Target, bacterial methionine–tRNA ligase: MDTEHKDIQPEENVEEAAEAAEAKLPPRISYDDFAKLDIRIGTITAASIVEDADKLLKLTVDLGEGEQRQIVSGIREFFSDPNELVGKQCPFLANLEPRTIRGLESQGMILAIGRGDTFALLEPSLPVLSGTKVN

Starting nanobody: QVQLQESGGGLVQAGGSLRLSCAASGSVSSSYNLTWYRQAPGKQREWVATMDFLGDTFYASSVEGRFTLSRDNAKNTVYLQMNSLKPEDTAVYYCNLEQGGKHYWGQGTQVTVSS

Computed backbone of the complex, before any changes:
């Protein structure tokens, strides 16, 4: 490797430092690993708070399957009125193993950005059919 | 097969602190949800807190701000730090581990908070 690095102390440990930094990144995955994910655009048809819990909303989501899904999500603090979510389209991971939180079964996961100071939903740039696959 | 062992219960004065542990052994995956429940005499079992496989934590309103979950992945152990304890926190505390659609339960540990 023909590199010119100026921050090394005794000469040639630039590659070792770069290797250490690279080793902190998540491992690369194959396309076959990515292809295991079933990510779809769902339409939120209902949203309500989960009583006696600090951060939970219960979402009813149309993923184009005929029956709608219940998905429980920790995004309550970002929506003072959960009805703001009704009608929104967001990406969902549809083939996650079910989770039980506060006695409620969650049948997937909404994909969103961040927590705390930076939170945002993801939305398609144009309306799509519920259940449209994301690749 | 997963086995759970709770520990760390005991008698404590109101305002005090305890740390419960739920140690998991057996075929524990890297992807599990761990929930603490509690049951006081004469009451139904109630949800206390959950740490999901992403490491996100969720708390019952009655304990929010006082109880904190943490995980030691090397030991397959989840901790419940309980601060500012109240007599109303007196209960048997149970951990539940959910993986692969199955639920595993510990035997419970008694927490008694005296006034």
């Amino acid at each position: 490797m023909d590199t010119e690095h100026k921050d090394i102390q005794p000469e040639e440990n630039v590659e070792e430092a770069a290797e250490a930094a690279e080793a902190k990144l998540p491992p690369r995955i194959s396309y076959d690993d990515f292809a295991k994910l079933d990510i779809r655009i769902g339409t939120i048809t209902a949203a309500s708070i989960v009583e006696d819990a600090d951060k939970l909303l219960k979402l009813t989501v149309d993923l184009g399957e005929g029956e709608q899904r219940q998905i429980v999500s920790g995004i309550r603090e970002f929506f003072s009125d959960p009805n703001e979510l009704v009608g929104k389209q967001c990406p969902f991971l549809a083939n996650l193993e079910p989770r039980t939180i506060r006695g409620l079964e969650s049948q997937g996961m909404i994909l969103a950005i961040g927590r705390g100071d930076t939170f945002a939903l993801l939305e398609p740039s144009l309306p799509v059919l519920s259940g449209t696959k994301v690749n | 097969q997963v086995q759970l062992q709770e520990s760390g219960g005991g008698l404590v004065q109101a305002g005090g602190s305890l740390r419960l542990s739920c140690a998991a052994s057996g075929s524990v995956s890297s992807s599990y949800n761990l929930t603490w429940y509690r049951q006081a005499p004469g009451k139904q079992r109630e949800w206390v807190a959950t740490m999901d496989f992403l490491g996100d934590t969720f708390y019952a309103s009655s304990v929010e701000g006082r109880f904190t979950l943490s995980r030691d992945n090397a030991k397959n152990t989840v901790y419940l730090q309980m601060n500012s304890l109240k007599p109303e926190d007196t209960a048997v505390y149970y951990c539940n581990l959910e993986q692969g659609g199955k639920h595993y339960w510990g035997q419970g540990t008694q927490v008694t908070v005296s006034s």

The site combines target strands carrying L56, V72, R99, T100, I101 and S106 with loops that include D52 to K55, G74, E97 and R102. The nanobody meets it mostly through CDR2, helped by CDR1, CDR3 and the framework. Numbering runs sequentially along each chain rather than by an antibody scheme, and residues are the binder's unless labelled as the target's.

Every structure and binding outcome here is computed, not measured. Each candidate is built on the best design so far, the incumbent, and compared with it.

## Candidate 1

T35S, F53V, Y59F and G100Y touch all three CDRs. F53 rests on target L96 and R99, Y59 hydrogen-bonds to target D54 through its backbone, and T35 and G100 only graze target T100 and E97. Carrying these substitutions, the binder is predicted to bind worse than the incumbent.

F59 keeps the backbone bonds and Y100 gains one to target E97, but V53 hardly reaches its old partners. That lost packing may outweigh the gains.

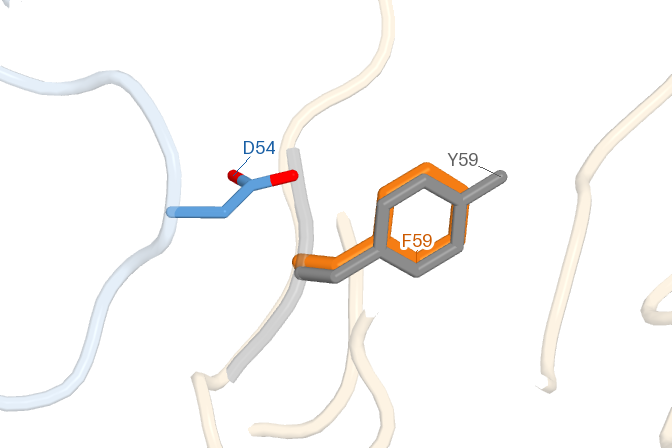
Y59F beside target D54, with the old side chain gray, the new one orange and target residues blue. Throughout, dashed lines are the polar contacts of just the one model drawn; the discussion ignores those that don't recur across predictions.

## Candidate 2

F53D, D56W, F58R and G100K alter the charge of four positions. Besides F53 and G100, they replace D56, salt-bridged to target R115, and F58, which lies against target K55, L56, G74 and I101. If these are engineered into the binder, the target is expected to find it a far looser partner.

No reliable pose emerges. Arginine at 58 is a plausible culprit, since it brings positive charge to a largely nonpolar patch beside a lysine.

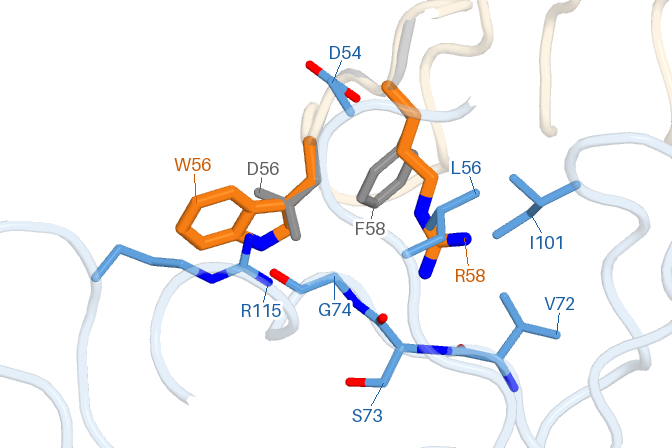
F58R and D56W laid onto the earlier pose, near target L56, I101 and R115.

## Candidate 3

F53Y adds a hydroxyl to the ring on target L96 and R99, while L54I reshapes a leucine that brushes target R99 and M109. The binder with this pair underperforms the incumbent by a wide margin in the prediction.

The model cannot place it with confidence, and the old contacts do not explain why such modest changes cost so much.

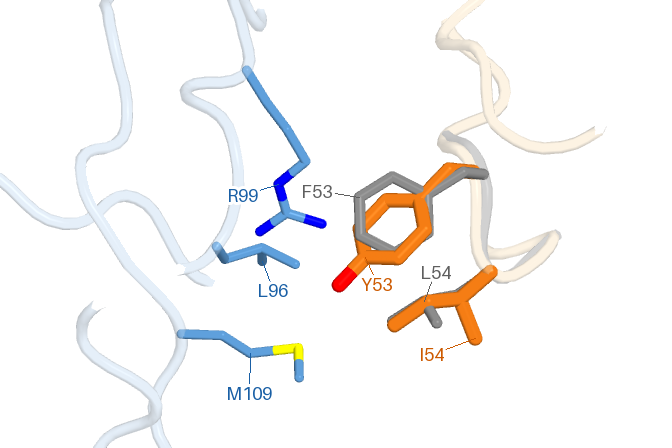
F53Y and L54I laid onto the earlier pose, with target L96, R99 and M109.

## Candidate 4

N33Q lengthens a CDR1 side chain resting on target R99, and T57Y enlarges a CDR2 residue whose backbone bonds to target K55. For this pair, predicted binding is about steady, and the incumbent stays.

Q33 hydrogen-bonds to target R99 and the T100 backbone, and Y57 keeps its backbone bond. However, E98 loses its packing and a hydrogen bond with target T100, so gains and losses may cancel.

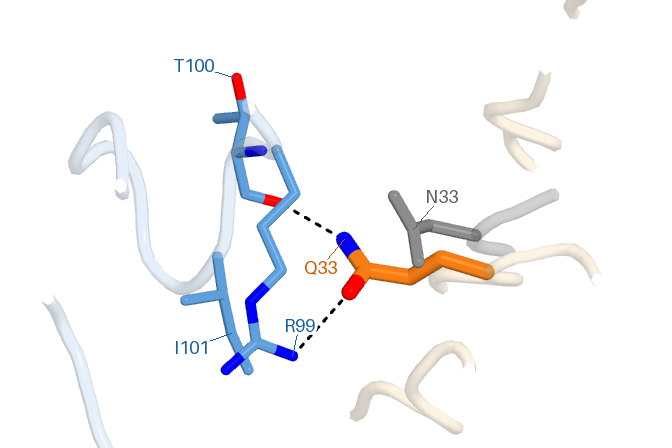
N33Q beside target R99, T100 and I101.

## Candidate 5

Y32F removes a hydroxyl from a CDR1 residue with no lasting target contact, and F53L swaps the ring on target L96 and R99 for a branched chain. Carrying both, the binder is predicted to bind better and becomes the incumbent.

L53 keeps that packing, and F32 still makes no stable contact. Elsewhere, L54 settles against target M109, while N33 and S61 gain bonds to the backbone of target T100 and D52, respectively. The binder may simply seat better, though neither substitution can claim the credit alone.

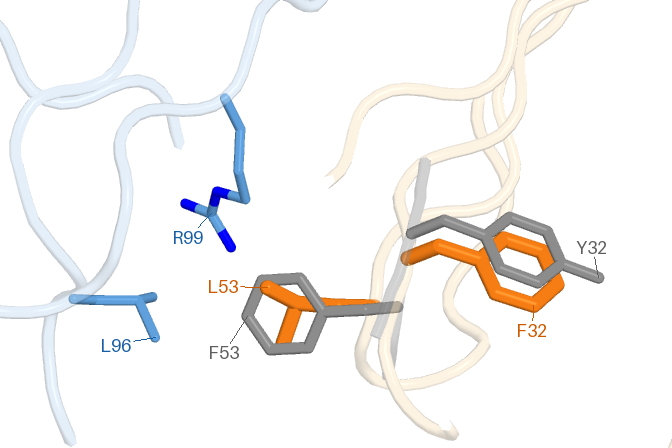
F53L and Y32F, with target L96 and R99.

## Candidate 6

N33Q, D52W and L53P surround target R99. N33 leans on it and bonds to the target T100 backbone, D52 forms a salt bridge with it, and L53 packs on it and target L96. With these engineered in, the target is expected to find the binder a tighter partner, so all three carry forward.

W52 spreads across target L56, S73, R99 and I101, and framework W47 now reaches target I101 too. Q33 keeps the old contacts, while P53 has no persistent ones. Burying a broad indole ring probably repays both the missing salt bridge and the packing lost at 53 and 54.

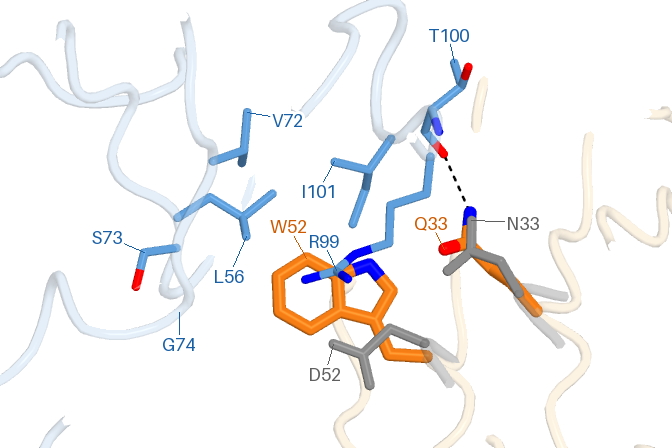
D52W and N33Q among target L56, S73, R99, T100 and I101.

## Candidate 7

Q33N, P53D, G55H and G100H come next. Q33 contacts target R99 and T100, P53 and G55 have no regular partner, and G100 skims target E97. The binder with this set is predicted to outbind the incumbent and takes its place.

D53 restores a salt bridge to target R99, and H100 hydrogen-bonds to target E97. N33 keeps only its packing, and H55 stays out of contact. W52 shifts from target S73 toward V72 and T100, bonding to the latter's backbone. Aspartate at 53 also appeared in candidate 2, so its value probably depends on its company: here it pairs with the arginine while tryptophan covers the nonpolar surface.

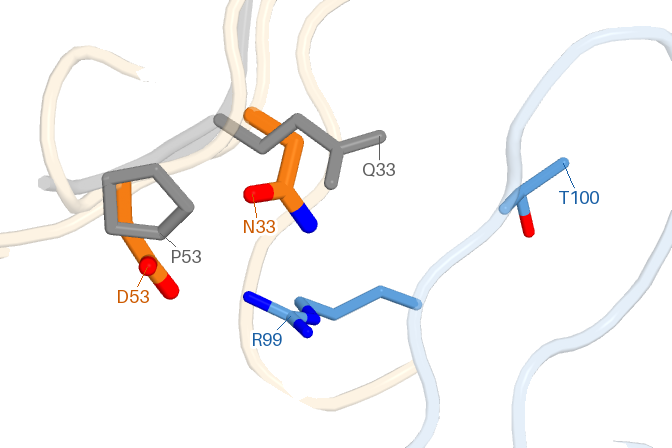
Q33N and P53D beside target R99 and T100.

## Candidate 8

N33Y puts a ring where asparagine meets target R99. Y59G strips the side chain from a residue that both packs on target D54 and bonds to it through the backbone. For this pair, computed binding is far lower.

There is no trustworthy pose. Glycine may loosen the backbone that pairs with target D54, or tyrosine may crowd the space near W52.

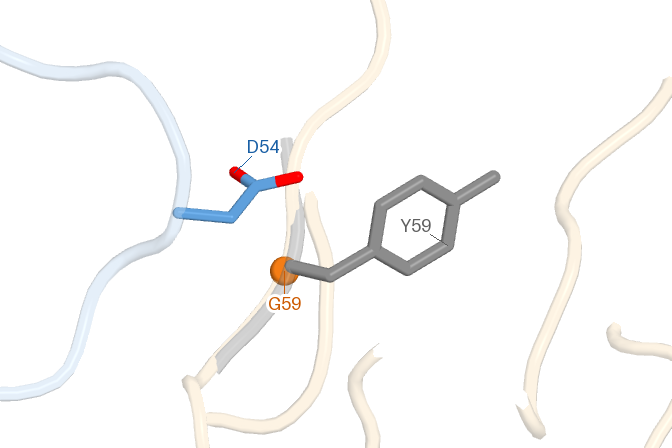
Y59G laid onto the earlier pose, beside target D54.

## Candidate 9

W52D and D53P restore earlier residues, replacing the ring on target V72, R99, T100, I101 and S106 and the salt bridge to target R99. Carrying them, the binder is predicted to bind far worse than the incumbent.

D52 takes over the salt bridge but touches only target R99, P53 barely reaches it, and W47 leaves target I101. Since proline was tolerated beside W52 in candidate 6, losing the tryptophan is the likelier cause.

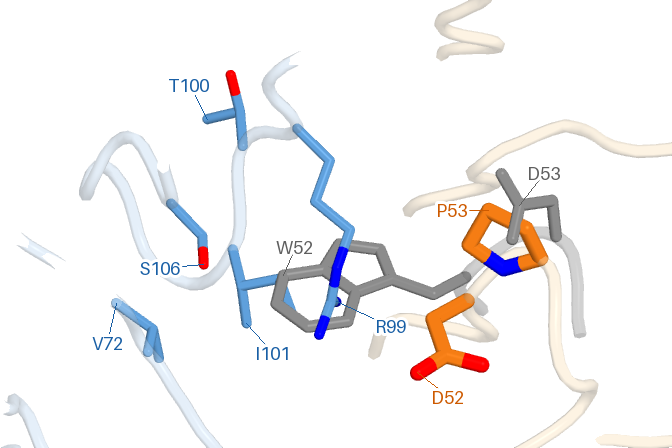
W52D and D53P, with target V72, R99, T100, I101 and S106.

## Candidate 10

T50A trims a CDR2 contact with target I101, and D53R reverses the charge facing target R99. E98S shortens a CDR3 residue that packs on target R99 and T100 and hydrogen-bonds to the latter. With these engineered in, the target should, by prediction, find a much looser partner.

The complex has no dependable pose. Setting arginine against arginine, while removing both nearby acids, plausibly turns attraction into repulsion.

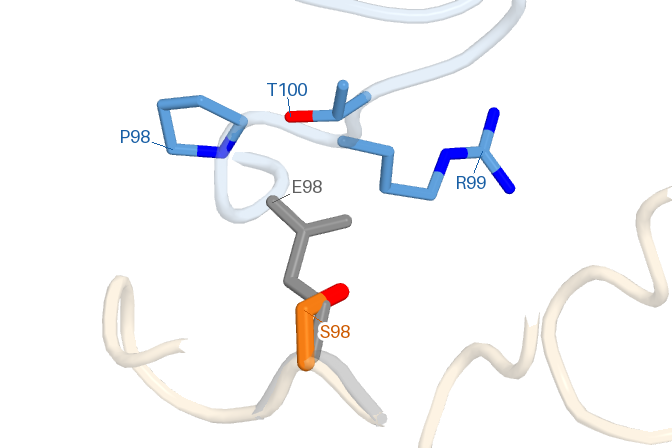
E98S laid onto the earlier pose, with target P98, R99 and T100.

## Candidate 11

T57A and Y59I change residues whose backbones bond to target K55 and D54, respectively. The binder with this pair is predicted to underperform the incumbent.

A57 loses its bond and only grazes target K55. I59 keeps the backbone bonds but no longer packs on target D54. Side chains here may help hold the backbone against the target loop.

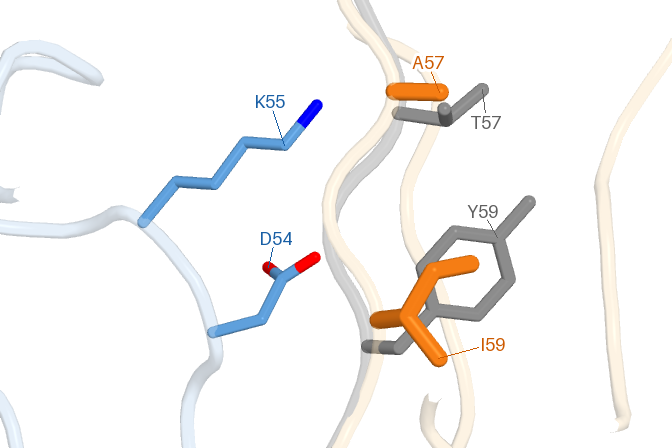
Y59I and T57A beside target D54 and K55.

## Candidate 12

T50V, D53G, Y59F and H100L each remove a polar group, from residues contacting target I101, R99, D54 and E97, respectively. For this set, modelled binding is much lower.

V50 still packs on target I101, and L100 bonds to target E97 through its backbone. But the salt bridge is gone, F59 scarcely touches target D54, and T57 lets go of target K55. F59 kept its bonds in candidate 1, so this loosening probably reflects the combination.

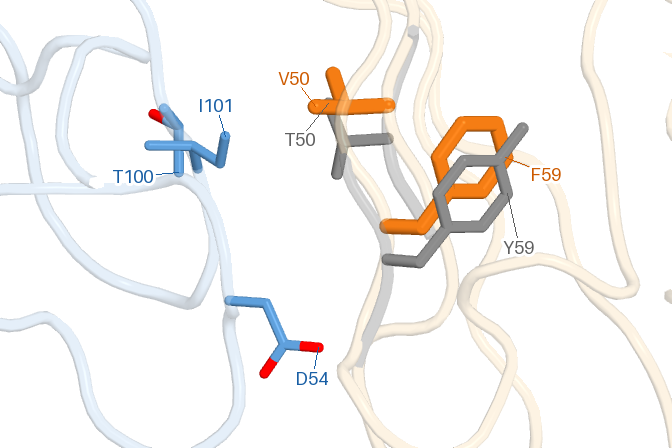
Y59F and T50V, with target D54, T100 and I101.

## Candidate 13

F58Y adds a hydroxyl to the ring by target L56 and I101, Y59R replaces the tyrosine on target D54, and E98L removes the acid bonded to target T100. Carrying all three, the binder is expected to bind far worse.

No convincing pose forms. Leucine cannot make glutamate's side-chain hydrogen bonds, and the hydroxyl at 58 may lack room, but the effects cannot be separated.

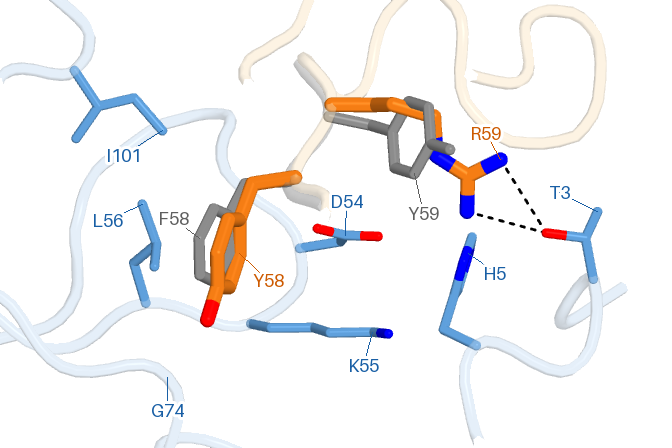
F58Y and Y59R, with target D54, K55, L56, G74 and I101.

## Candidate 14

F58L and Y59L replace the neighboring rings on the target's D54 to L56 stretch, G74 and I101. If both are engineered in, the target is predicted to find the binder a far looser partner.

The binding mode is unresolved. Leucine is still hydrophobic, which suggests that ring size and shape matter at one or both positions.

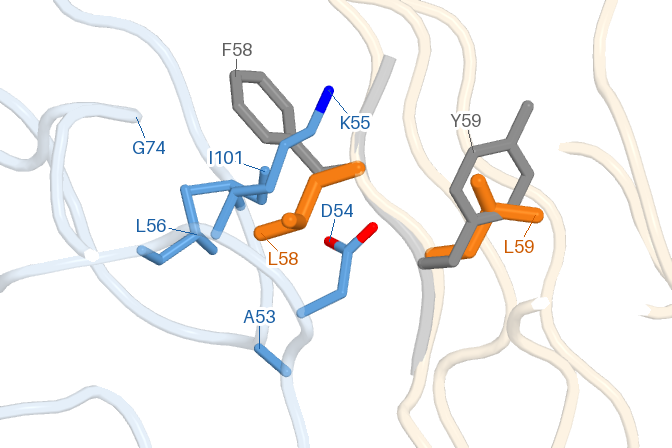
F58L and Y59L laid onto the earlier pose, with target D54, K55, L56 and I101.

## Candidate 15

W52R, Y59F and H100G change the ring on target V72 and I101, the tyrosine on target D54 and the histidine bonded to target E97. The binder with these falls far short of the incumbent in predicted binding.

It adopts a different pose, with R52 salt-bridged to target E65 and close to the like charge of target R40. F59 and G100 make no lasting contact. Arginine probably suits the original spot poorly, as target R99 borders it.

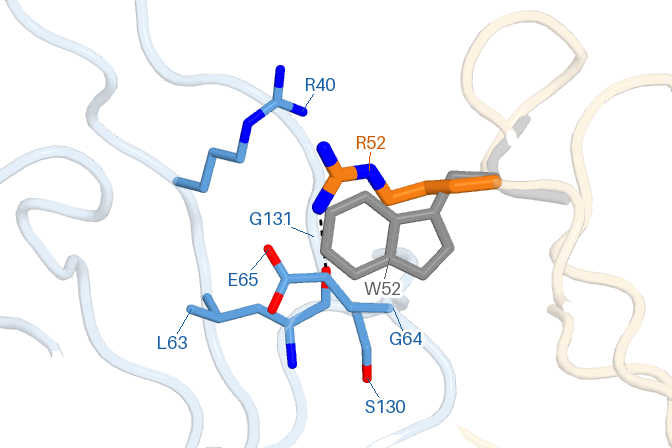
W52R with the old binder laid onto the new pose, near target R40, L63 and E65.

## Candidate 16

W52D again removes the ring lying over target V72 and R99 to I101, while H100R replaces the hydrogen-bond partner of target E97. For this pair, predicted binding is far lower.

No pose is well supported. Arginine could in principle pair with target E97, but as in candidate 9, aspartate probably leaves too much surface uncovered.

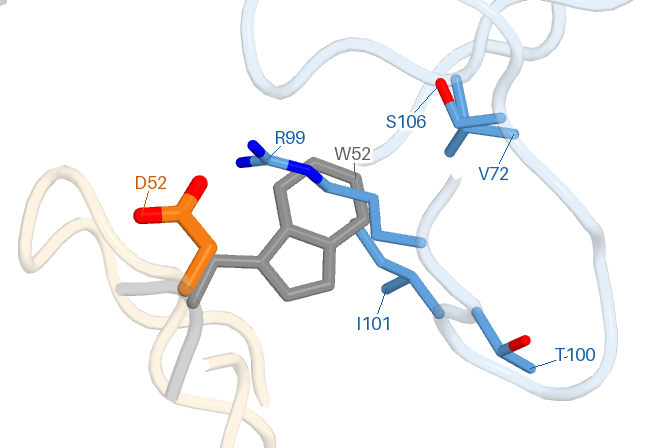
W52D, with target V72, R99, T100, I101 and S106.

## Candidate 17

W52Y and F58Y put tyrosine in place of the rings that flank target I101. Carrying both, the binder is predicted to bind much worse than the incumbent.

The model finds no firm placement. Tyrosine is smaller than tryptophan and more polar than phenylalanine, so being aromatic may not be enough.

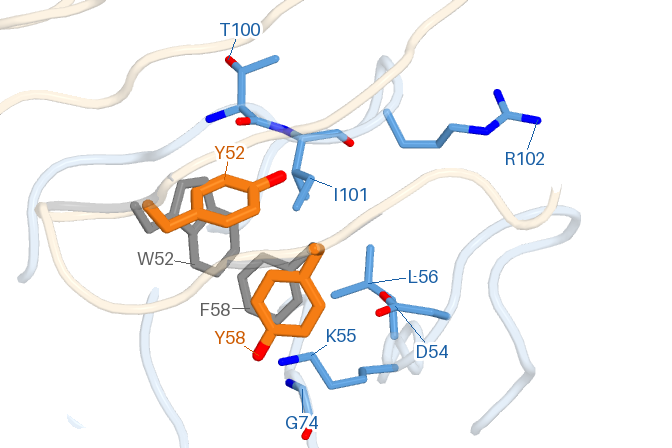
W52Y and F58Y laid onto the earlier pose, with target K55, L56, T100 and I101.

## What the target wants

Candidate 7 is the best overall, with a confidently modelled interface and far better predicted binding than the start. It carries Y32F, D52W, F53D, G55H and G100H.

Final sequence: QVQLQESGGGLVQAGGSLRLSCAASGSVSSSFNLTWYRQAPGKQREWVATMWDLHDTFYASSVEGRFTLSRDNAKNTVYLQMNSLKPEDTAVYYCNLEQHGKHYWGQGTQVTVSS

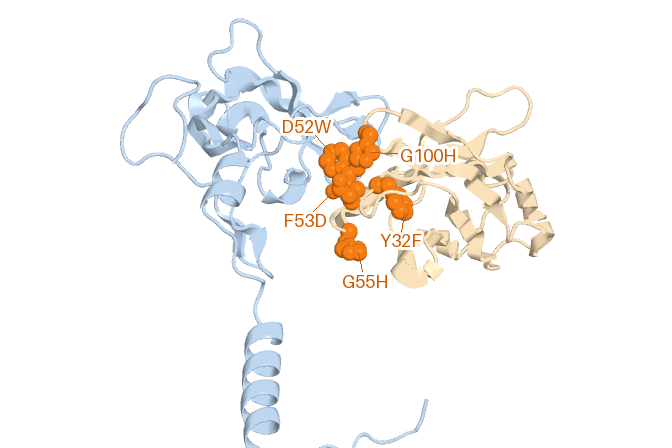
The final complex, with the target pale blue, the binder pale orange and side chains that differ from the start as orange spheres.

The predictions favor a hydrophobic core around target I101, with tryptophan at 52 and phenylalanine at 58, supported by W47 and T50. Beside that core, they favor aspartate at 53 facing target R99, glutamate at 98 bonding to target T100, and histidine at 100 reaching target E97. At the other edge, T57, Y59 and S61 hold the target's D52 to K55 loop, largely through backbone hydrogen bonds. Position 33 accepts asparagine or glutamine.

They disfavor replacing W52, F58, Y59 or E98, even with similar residues at the aromatic positions, and placing positive charge near target R99. Because substitutions always came in groups, these preferences are inferences from recurring patterns. Together they suggest covering the nonpolar patch with well-fitted rings, then pairing the charges around its rim.